User: Which surface does the binder cover on this target, a MEKHLA domain-containing protein from the PVC group?

Target: MALVNKIWQTDLAVAQTQILARSLKHFTQRDLLPGDFPPPELAEKIFHAPFVIVSHGTEADPVLNFGNAAALALWEMSWAELTRTPSRLTAEAPDREERARLLAAVAARGFIDDYSGVRISKSGRRFRIARATVWNLLTEDGQPCGQAAMFREWELL

Starting binder: MELTIEELWDRLSPEDQRILREGAAAYRARDRREHPEDSDAEAERRLRRWLLFMIRQALYIELRR

Model: Its second and third helices cover a target helix running from Arg96 to Ala108, along with neighboring strands and loops. All structures and outcomes here are computed predictions, not measurements. Three-letter names mark target residues; binder residues are spelled out.

User: What about swapping alanine 26 to proline and glutamine 57 to phenylalanine? The alanine touches Ala108, while the glutamine grazes His56 and Gln147.

Model: The pair is expected to enhance affinity, and this design becomes the parent. Proline keeps the Ala108 contact, and phenylalanine settles against Leu102, Leu103 and Gln147. The ring probably fills a greasy hollow, though the swaps aren't separated.

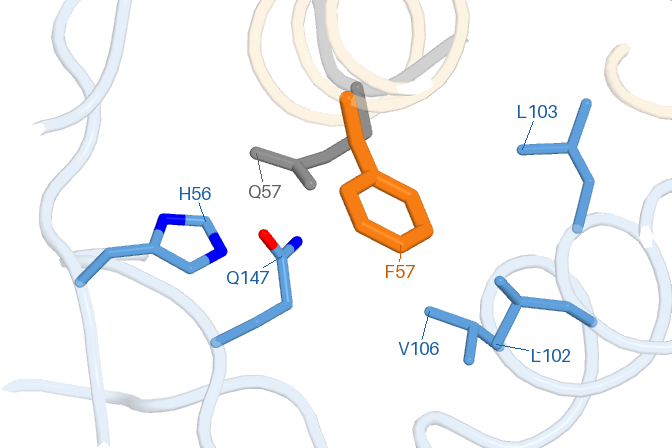
Glutamine 57 to phenylalanine near Leu102, Leu103 and Gln147, with the old side chain gray, the new orange and target residues blue. Throughout, dashed lines are the polar contacts of just the one model drawn; some don't hold up in repeat predictions, and the text doesn't count them.

User: Arginine 49 to histidine and tyrosine 60 to phenylalanine? They hydrogen-bond to Gln143 and Ser87, respectively.

Model: Predicted affinity is about level, so the parent stays. Both bonds go, but phenylalanine lies against His56, Pro62, Ser87 and Arg88, suggesting the ring matters more than its hydroxyl.

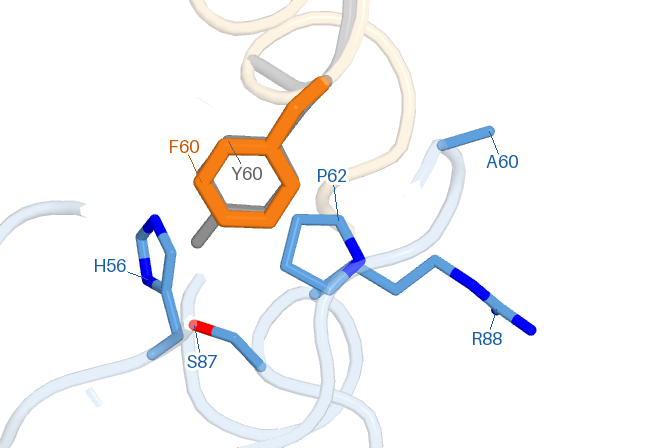
Tyrosine 60 to phenylalanine beside His56, Pro62, Ser87 and Arg88.

User: Isoleucine 61 to leucine and arginine 64 to methionine? The isoleucine meets Pro94 and Arg99; the arginine lies along Arg88 and Ala91 to Ala93, near Arg119.

Model: These swaps are predicted to stabilize the complex, and both carry forward in the new parent. Leucine reaches Arg99 and Leu102, while methionine covers Ala91 to Ala93. Better nonpolar fit or less repulsion from Arg119 could explain it.

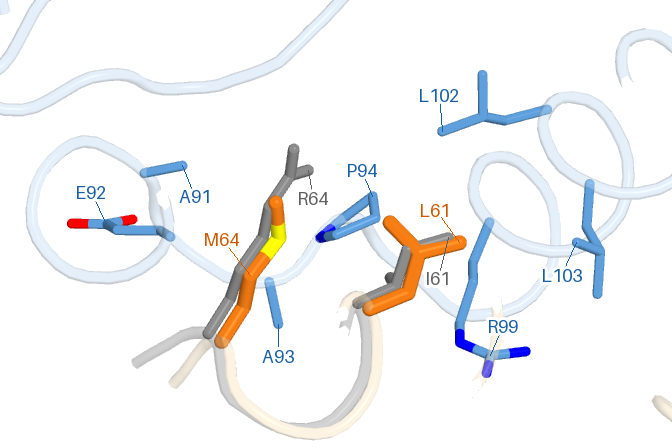
Isoleucine 61 to leucine and arginine 64 to methionine near Ala91 to Pro94, Arg99 and Leu102.

User: Arginine 30 to aspartate and arginine 56 to asparagine? The first bonds to the His26 backbone; the second skims Thr58.

Model: A large reduction in affinity is expected. No reliable binding arrangement emerges, so any reason is tentative, but aspartate is probably too short for that bond and, unlike arginine, cannot donate it.

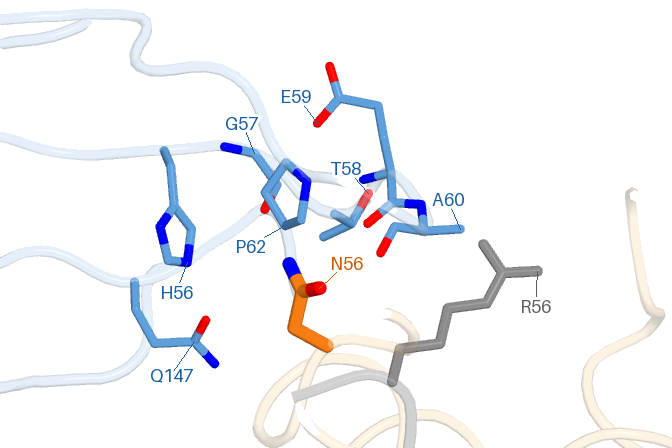
Arginine 56 to asparagine, overlaid on the parent's pose near Thr58, Glu59 and Ala60.

User: Glutamate 15 to aspartate and arginine 65 to lysine? The glutamate forms a salt bridge with Arg96, and the arginine's backbone bonds to that of Ala93.

Model: The complex is predicted to be about as stable as the parent, which remains. Aspartate loses the bridge, so it seems dispensable. Lysine keeps the backbone bond, which needs no particular side-chain tip.

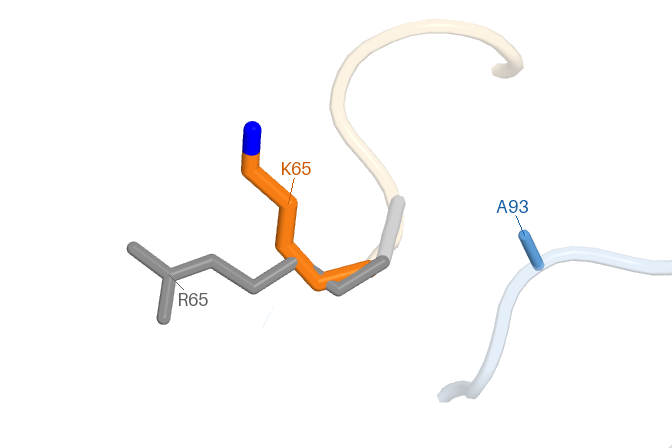
Arginine 65 to lysine beside Ala93.

User: Methionine 54 to isoleucine and arginine 56 to methionine? The former rests on Val106 and Ala107, and the latter hardly reaches Thr58.

Model: This design is predicted to destabilize the complex. Isoleucine keeps both partners and the new methionine finds Ala60, so the contacts don't explain the loss.

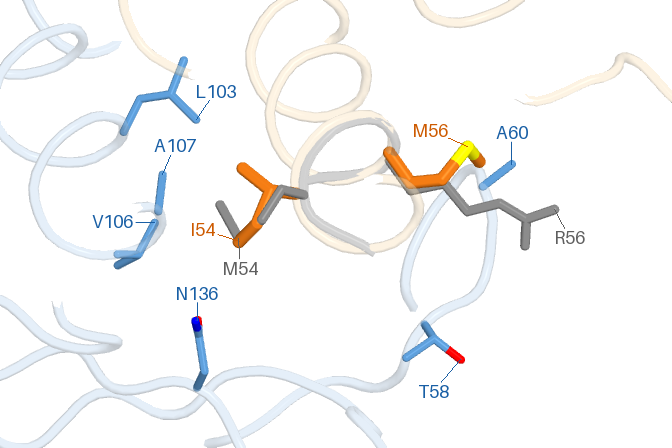
Methionine 54 to isoleucine and arginine 56 to methionine near Thr58, Ala60, Val106 and Ala107.

User: Phenylalanine 57 to methionine and methionine 64 to arginine? The ring touches Leu102, Leu103, Val106 and Gln147; the methionine covers Ala91 to Ala93.

Model: Together they are expected to reduce affinity. Methionine 57 misses Leu103, arginine meets Arg88 and Ala93, and the binder's phenylalanine 53 loses Gln147. A flexible chain may fill the hollow less well than a ring.

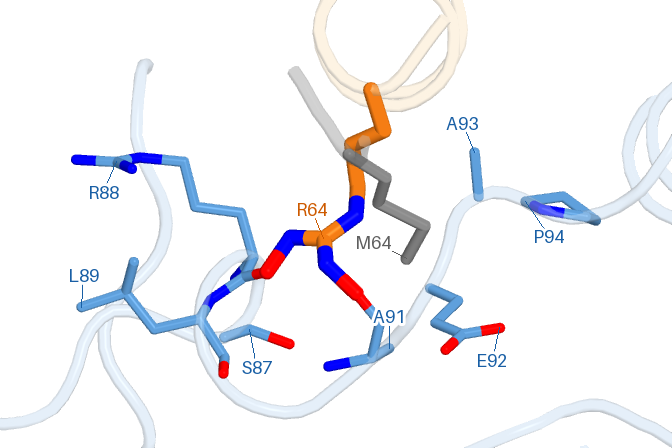
Methionine 64 to arginine near Arg88 and Ala91 to Ala93.

User: Glutamate 15 to tryptophan and tyrosine 60 to leucine? The glutamate pairs with Arg96; the tyrosine contacts His56, Pro62, Ser87 and Arg88.

Model: The prediction is a less stable complex. Tryptophan finds no lasting partner, and leucine keeps only Pro62 and Arg88. Since the bridge seemed dispensable earlier, losing the ring at 60 is the likelier cause.

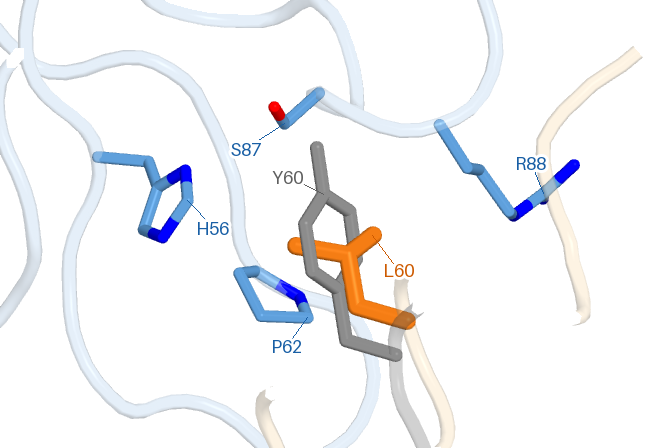
Tyrosine 60 to leucine among His56, Pro62, Ser87 and Arg88.

User: Glutamate 15 to lysine and leucine 20 to serine? Their partners are Arg96 and Leu103, respectively.

Model: These are predicted to destabilize the complex severely, leaving no trustworthy pose. Lysine might repel Arg96, and small, polar serine would uncover Leu103. Either could be responsible.

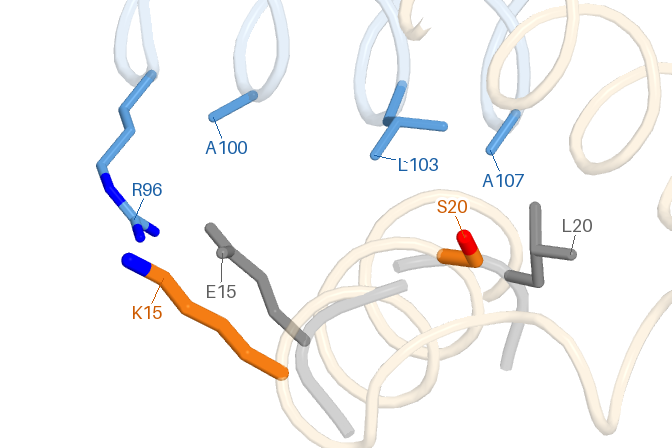
Glutamate 15 to lysine and leucine 20 to serine near Arg96 and Leu103.

User: Phenylalanine 57 to methionine and leucine 61 to glycine? Both touch Leu102, and the leucine also meets Arg99.

Model: Affinity is expected to fall. The binder shifts, with methionine against Thr58 and Gln147 and glycine just brushing Pro62. Neither covers Leu102, and glycine may also loosen the helix.

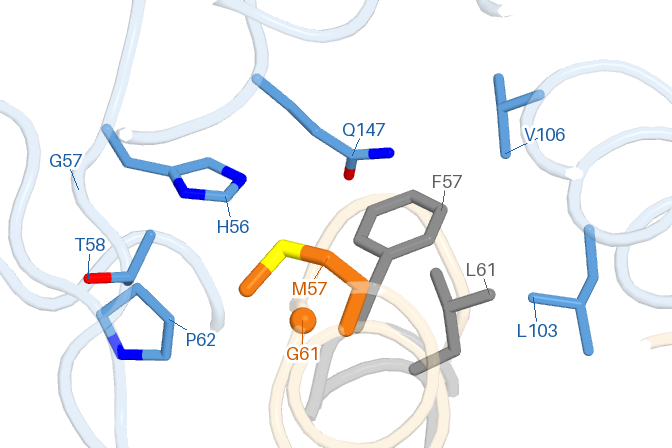
Phenylalanine 57 to methionine and leucine 61 to glycine near Thr58, Pro62 and Gln147.

User: Alanine 25 to glutamate and proline 26 to isoleucine? The alanine has no regular target partner, and the proline touches Ala108.

Model: Expected affinity hardly changes, and the parent stands. Glutamate stays free of the target and isoleucine keeps Ala108, so proline itself seems unnecessary. The bonds to the His26 and Ala93 backbones disappear without evident cost.

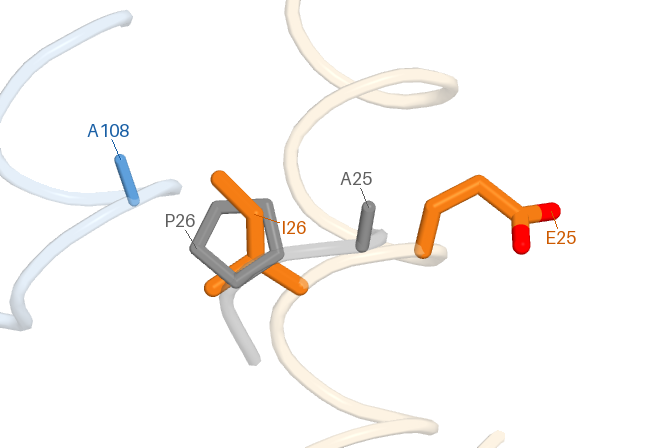
Alanine 25 to glutamate and proline 26 to isoleucine near Ala108.

User: Arginine 49 to leucine and arginine 65 to isoleucine? One leans on Gln143; the other makes the backbone bond with Ala93.

Model: Destabilization of the complex is predicted. Each replacement only grazes its partner. Both contacts have faded harmlessly before, so putting greasy groups at these polar edges may be the problem.

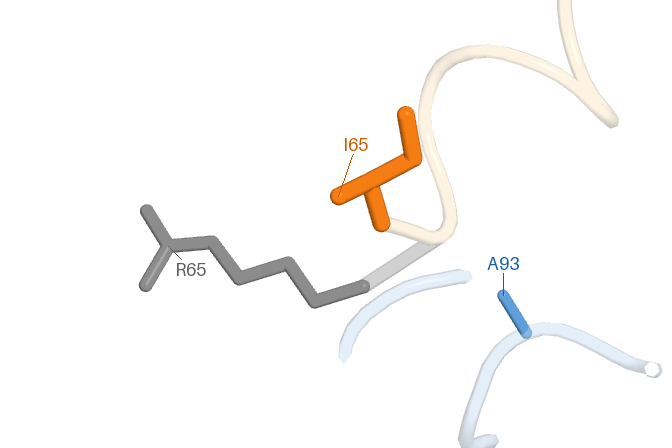
Arginine 65 to isoleucine beside Ala93.

User: Aspartate 16 to asparagine and glutamate 34 to lysine? The aspartate forms a salt bridge with Arg99 and touches Leu103; the glutamate brushes His26.

Model: This pair is expected to reduce affinity. Lysine rests against His26, while asparagine keeps Leu103 but loses the bridge, and the backbone of the binder's alanine 58 stops bonding to Arg99. That arginine probably favors an acidic partner.

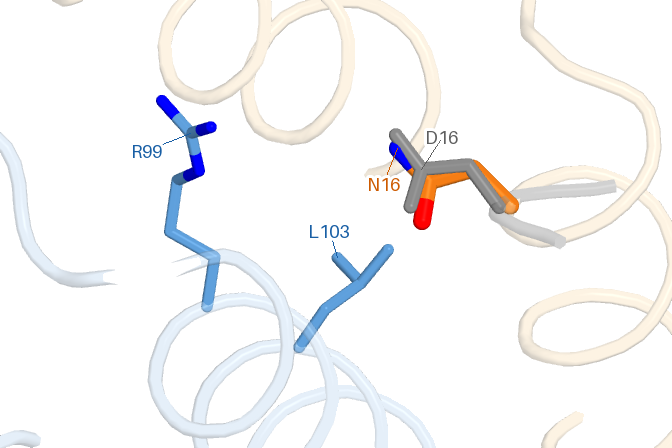
Aspartate 16 to asparagine beside Arg99 and Leu103.

User: Phenylalanine 57 to leucine and leucine 63 to valine? The ring sits in its hollow, and the leucine touches Asp61 and Arg88.

Model: The complex is predicted to lose stability. Leucine 57 keeps Leu103 and Gln147 but misses Leu102 and Val106, and valine scarcely reaches Arg88. Both replacements look too small.

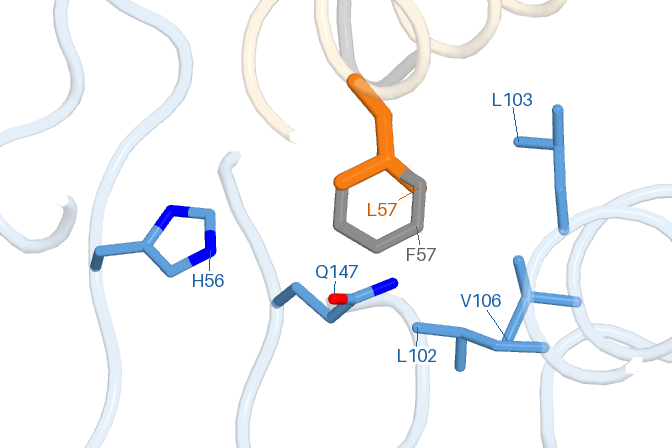
Phenylalanine 57 to leucine near Leu102, Leu103, Val106 and Gln147.

User: Proline 26 to valine and methionine 64 to arginine? They contact Ala108 and the Ala91 to Ala93 loop, respectively.

Model: No real change in affinity is expected, so the parent is kept. Valine holds Ala108, while arginine touches Ala93 and bonds to Arg88 through a backbone group. This tolerance hints that leucine 61 drove the earlier gain, and methionine 57 the loss when paired with arginine 64.

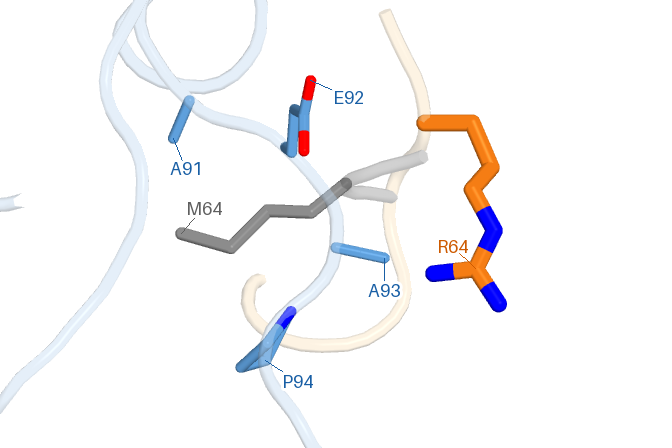
Methionine 64 to arginine along Ala91 to Pro94.

User: Aspartate 16 to glutamate and phenylalanine 57 to tyrosine? The aspartate pairs with Arg99, and the ring meets Leu102, Leu103, Val106 and Gln147.

Model: Affinity is expected to drop sharply. Glutamate keeps its bridge, but tyrosine leaves both leucines and touches Val106, Val134 and Gln147. Its hydroxyl may not suit the hollow, though the longer acid could also contribute, as the binder's links to Arg96 and from alanine 58 to Arg99 vanish.

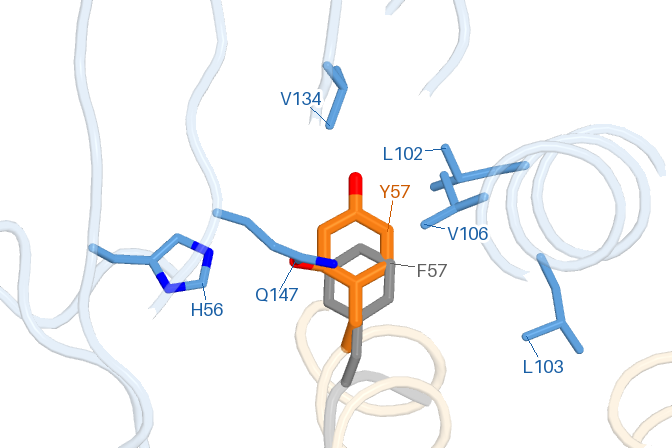
Phenylalanine 57 to tyrosine near Leu102, Leu103, Val106, Val134 and Gln147.

User: Proline 26 to isoleucine and phenylalanine 57 to glutamine? The proline touches Ala108, and the ring occupies the hollow by Leu102.

Model: The swaps are predicted to destabilize the complex. Isoleucine keeps Ala108, and glutamine bonds to Gln147 but abandons the nonpolar residues. Isoleucine was tolerated before, so that bond is probably a poor substitute for the ring.

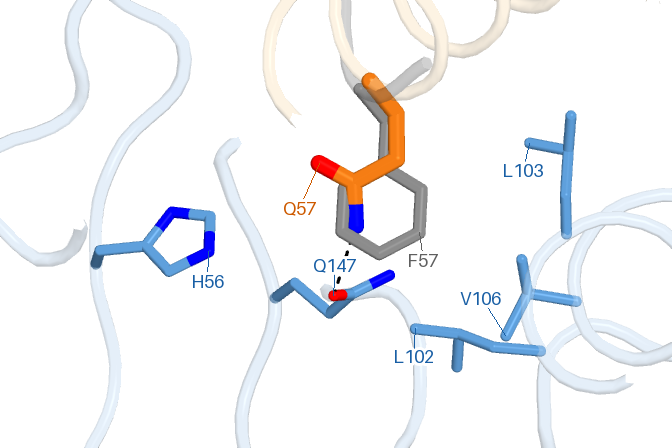
Phenylalanine 57 to glutamine near Leu102, Leu103, Val106 and Gln147.

User: Glutamate 34 to alanine and methionine 54 to glutamine? The glutamate skims His26, and the methionine covers Val106 and Ala107.

Model: Reduced affinity is the expectation. Alanine has no stable contact, glutamine keeps only Ala107, and the binder's phenylalanine 57 loses Leu103. An amide likely suits this greasy patch poorly, although the isoleucine design suggests shape matters too.

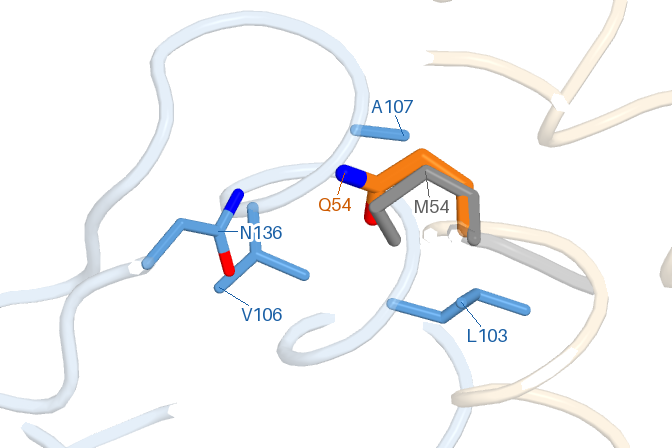
Methionine 54 to glutamine beside Val106 and Ala107.

User: Alanine 58 to lysine and leucine 61 to valine? The alanine touches Leu103 and bonds to Arg99 through its backbone; the leucine meets Arg99 and Leu102.

Model: This design is predicted to destabilize the complex greatly. Lysine keeps Leu103 but loses the bond, while valine retains leucine's partners and adds Pro94. A long positive chain beside Arg99 may crowd and repel it, though valine could share the blame.

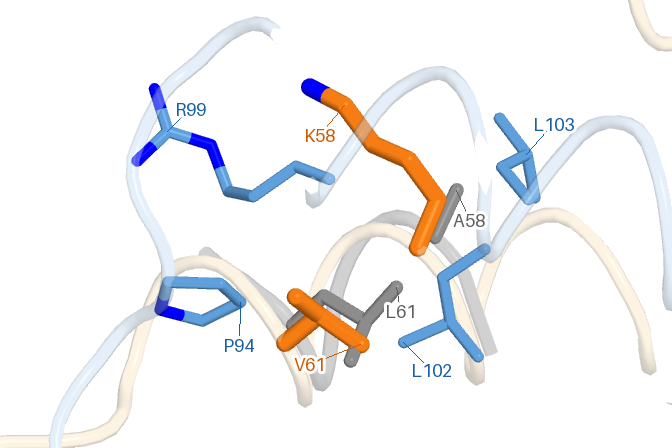
Alanine 58 to lysine and leucine 61 to valine near Pro94, Arg99, Leu102 and Leu103.

User: Which design comes out best overall?

Model: The one combining alanine 26 to proline, glutamine 57 to phenylalanine, isoleucine 61 to leucine and arginine 64 to methionine. It is expected to enhance affinity greatly over the start, and its interface is predicted with confidence.

Final binder: MELTIEELWDRLSPEDQRILREGAAPYRARDRREHPEDSDAEAERRLRRWLLFMIRFALYLELMR

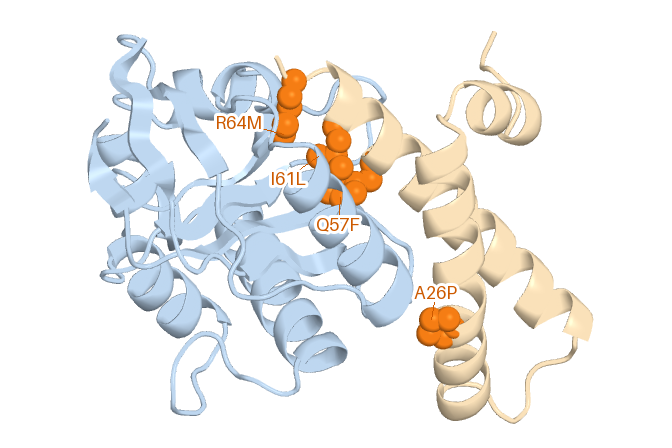
The whole final complex, target pale blue and binder pale orange, with changed side chains as orange spheres.

User: What does this target want from a binder?

Model: The predictions favor nonpolar cover from Leu102 to Ala107: phenylalanine at binder position 57, leucine at 61 and 20, and methionine at 54. They also favor an aromatic ring at 60, and aspartate 16 and a small residue at 58 beside Arg99. The binder's isoleucine 19, tryptophan 50, phenylalanine 53 and glutamate 62 contribute contacts but are never varied. Positions 26 and 64 look tolerant.

They disfavor smaller or more polar residues at 57, added positive charge near Arg96 and Arg99, greasy replacements at 49 and 65, and replacing arginines 30 and 56 together. Since the swaps all come in pairs, each single-position preference remains an inference.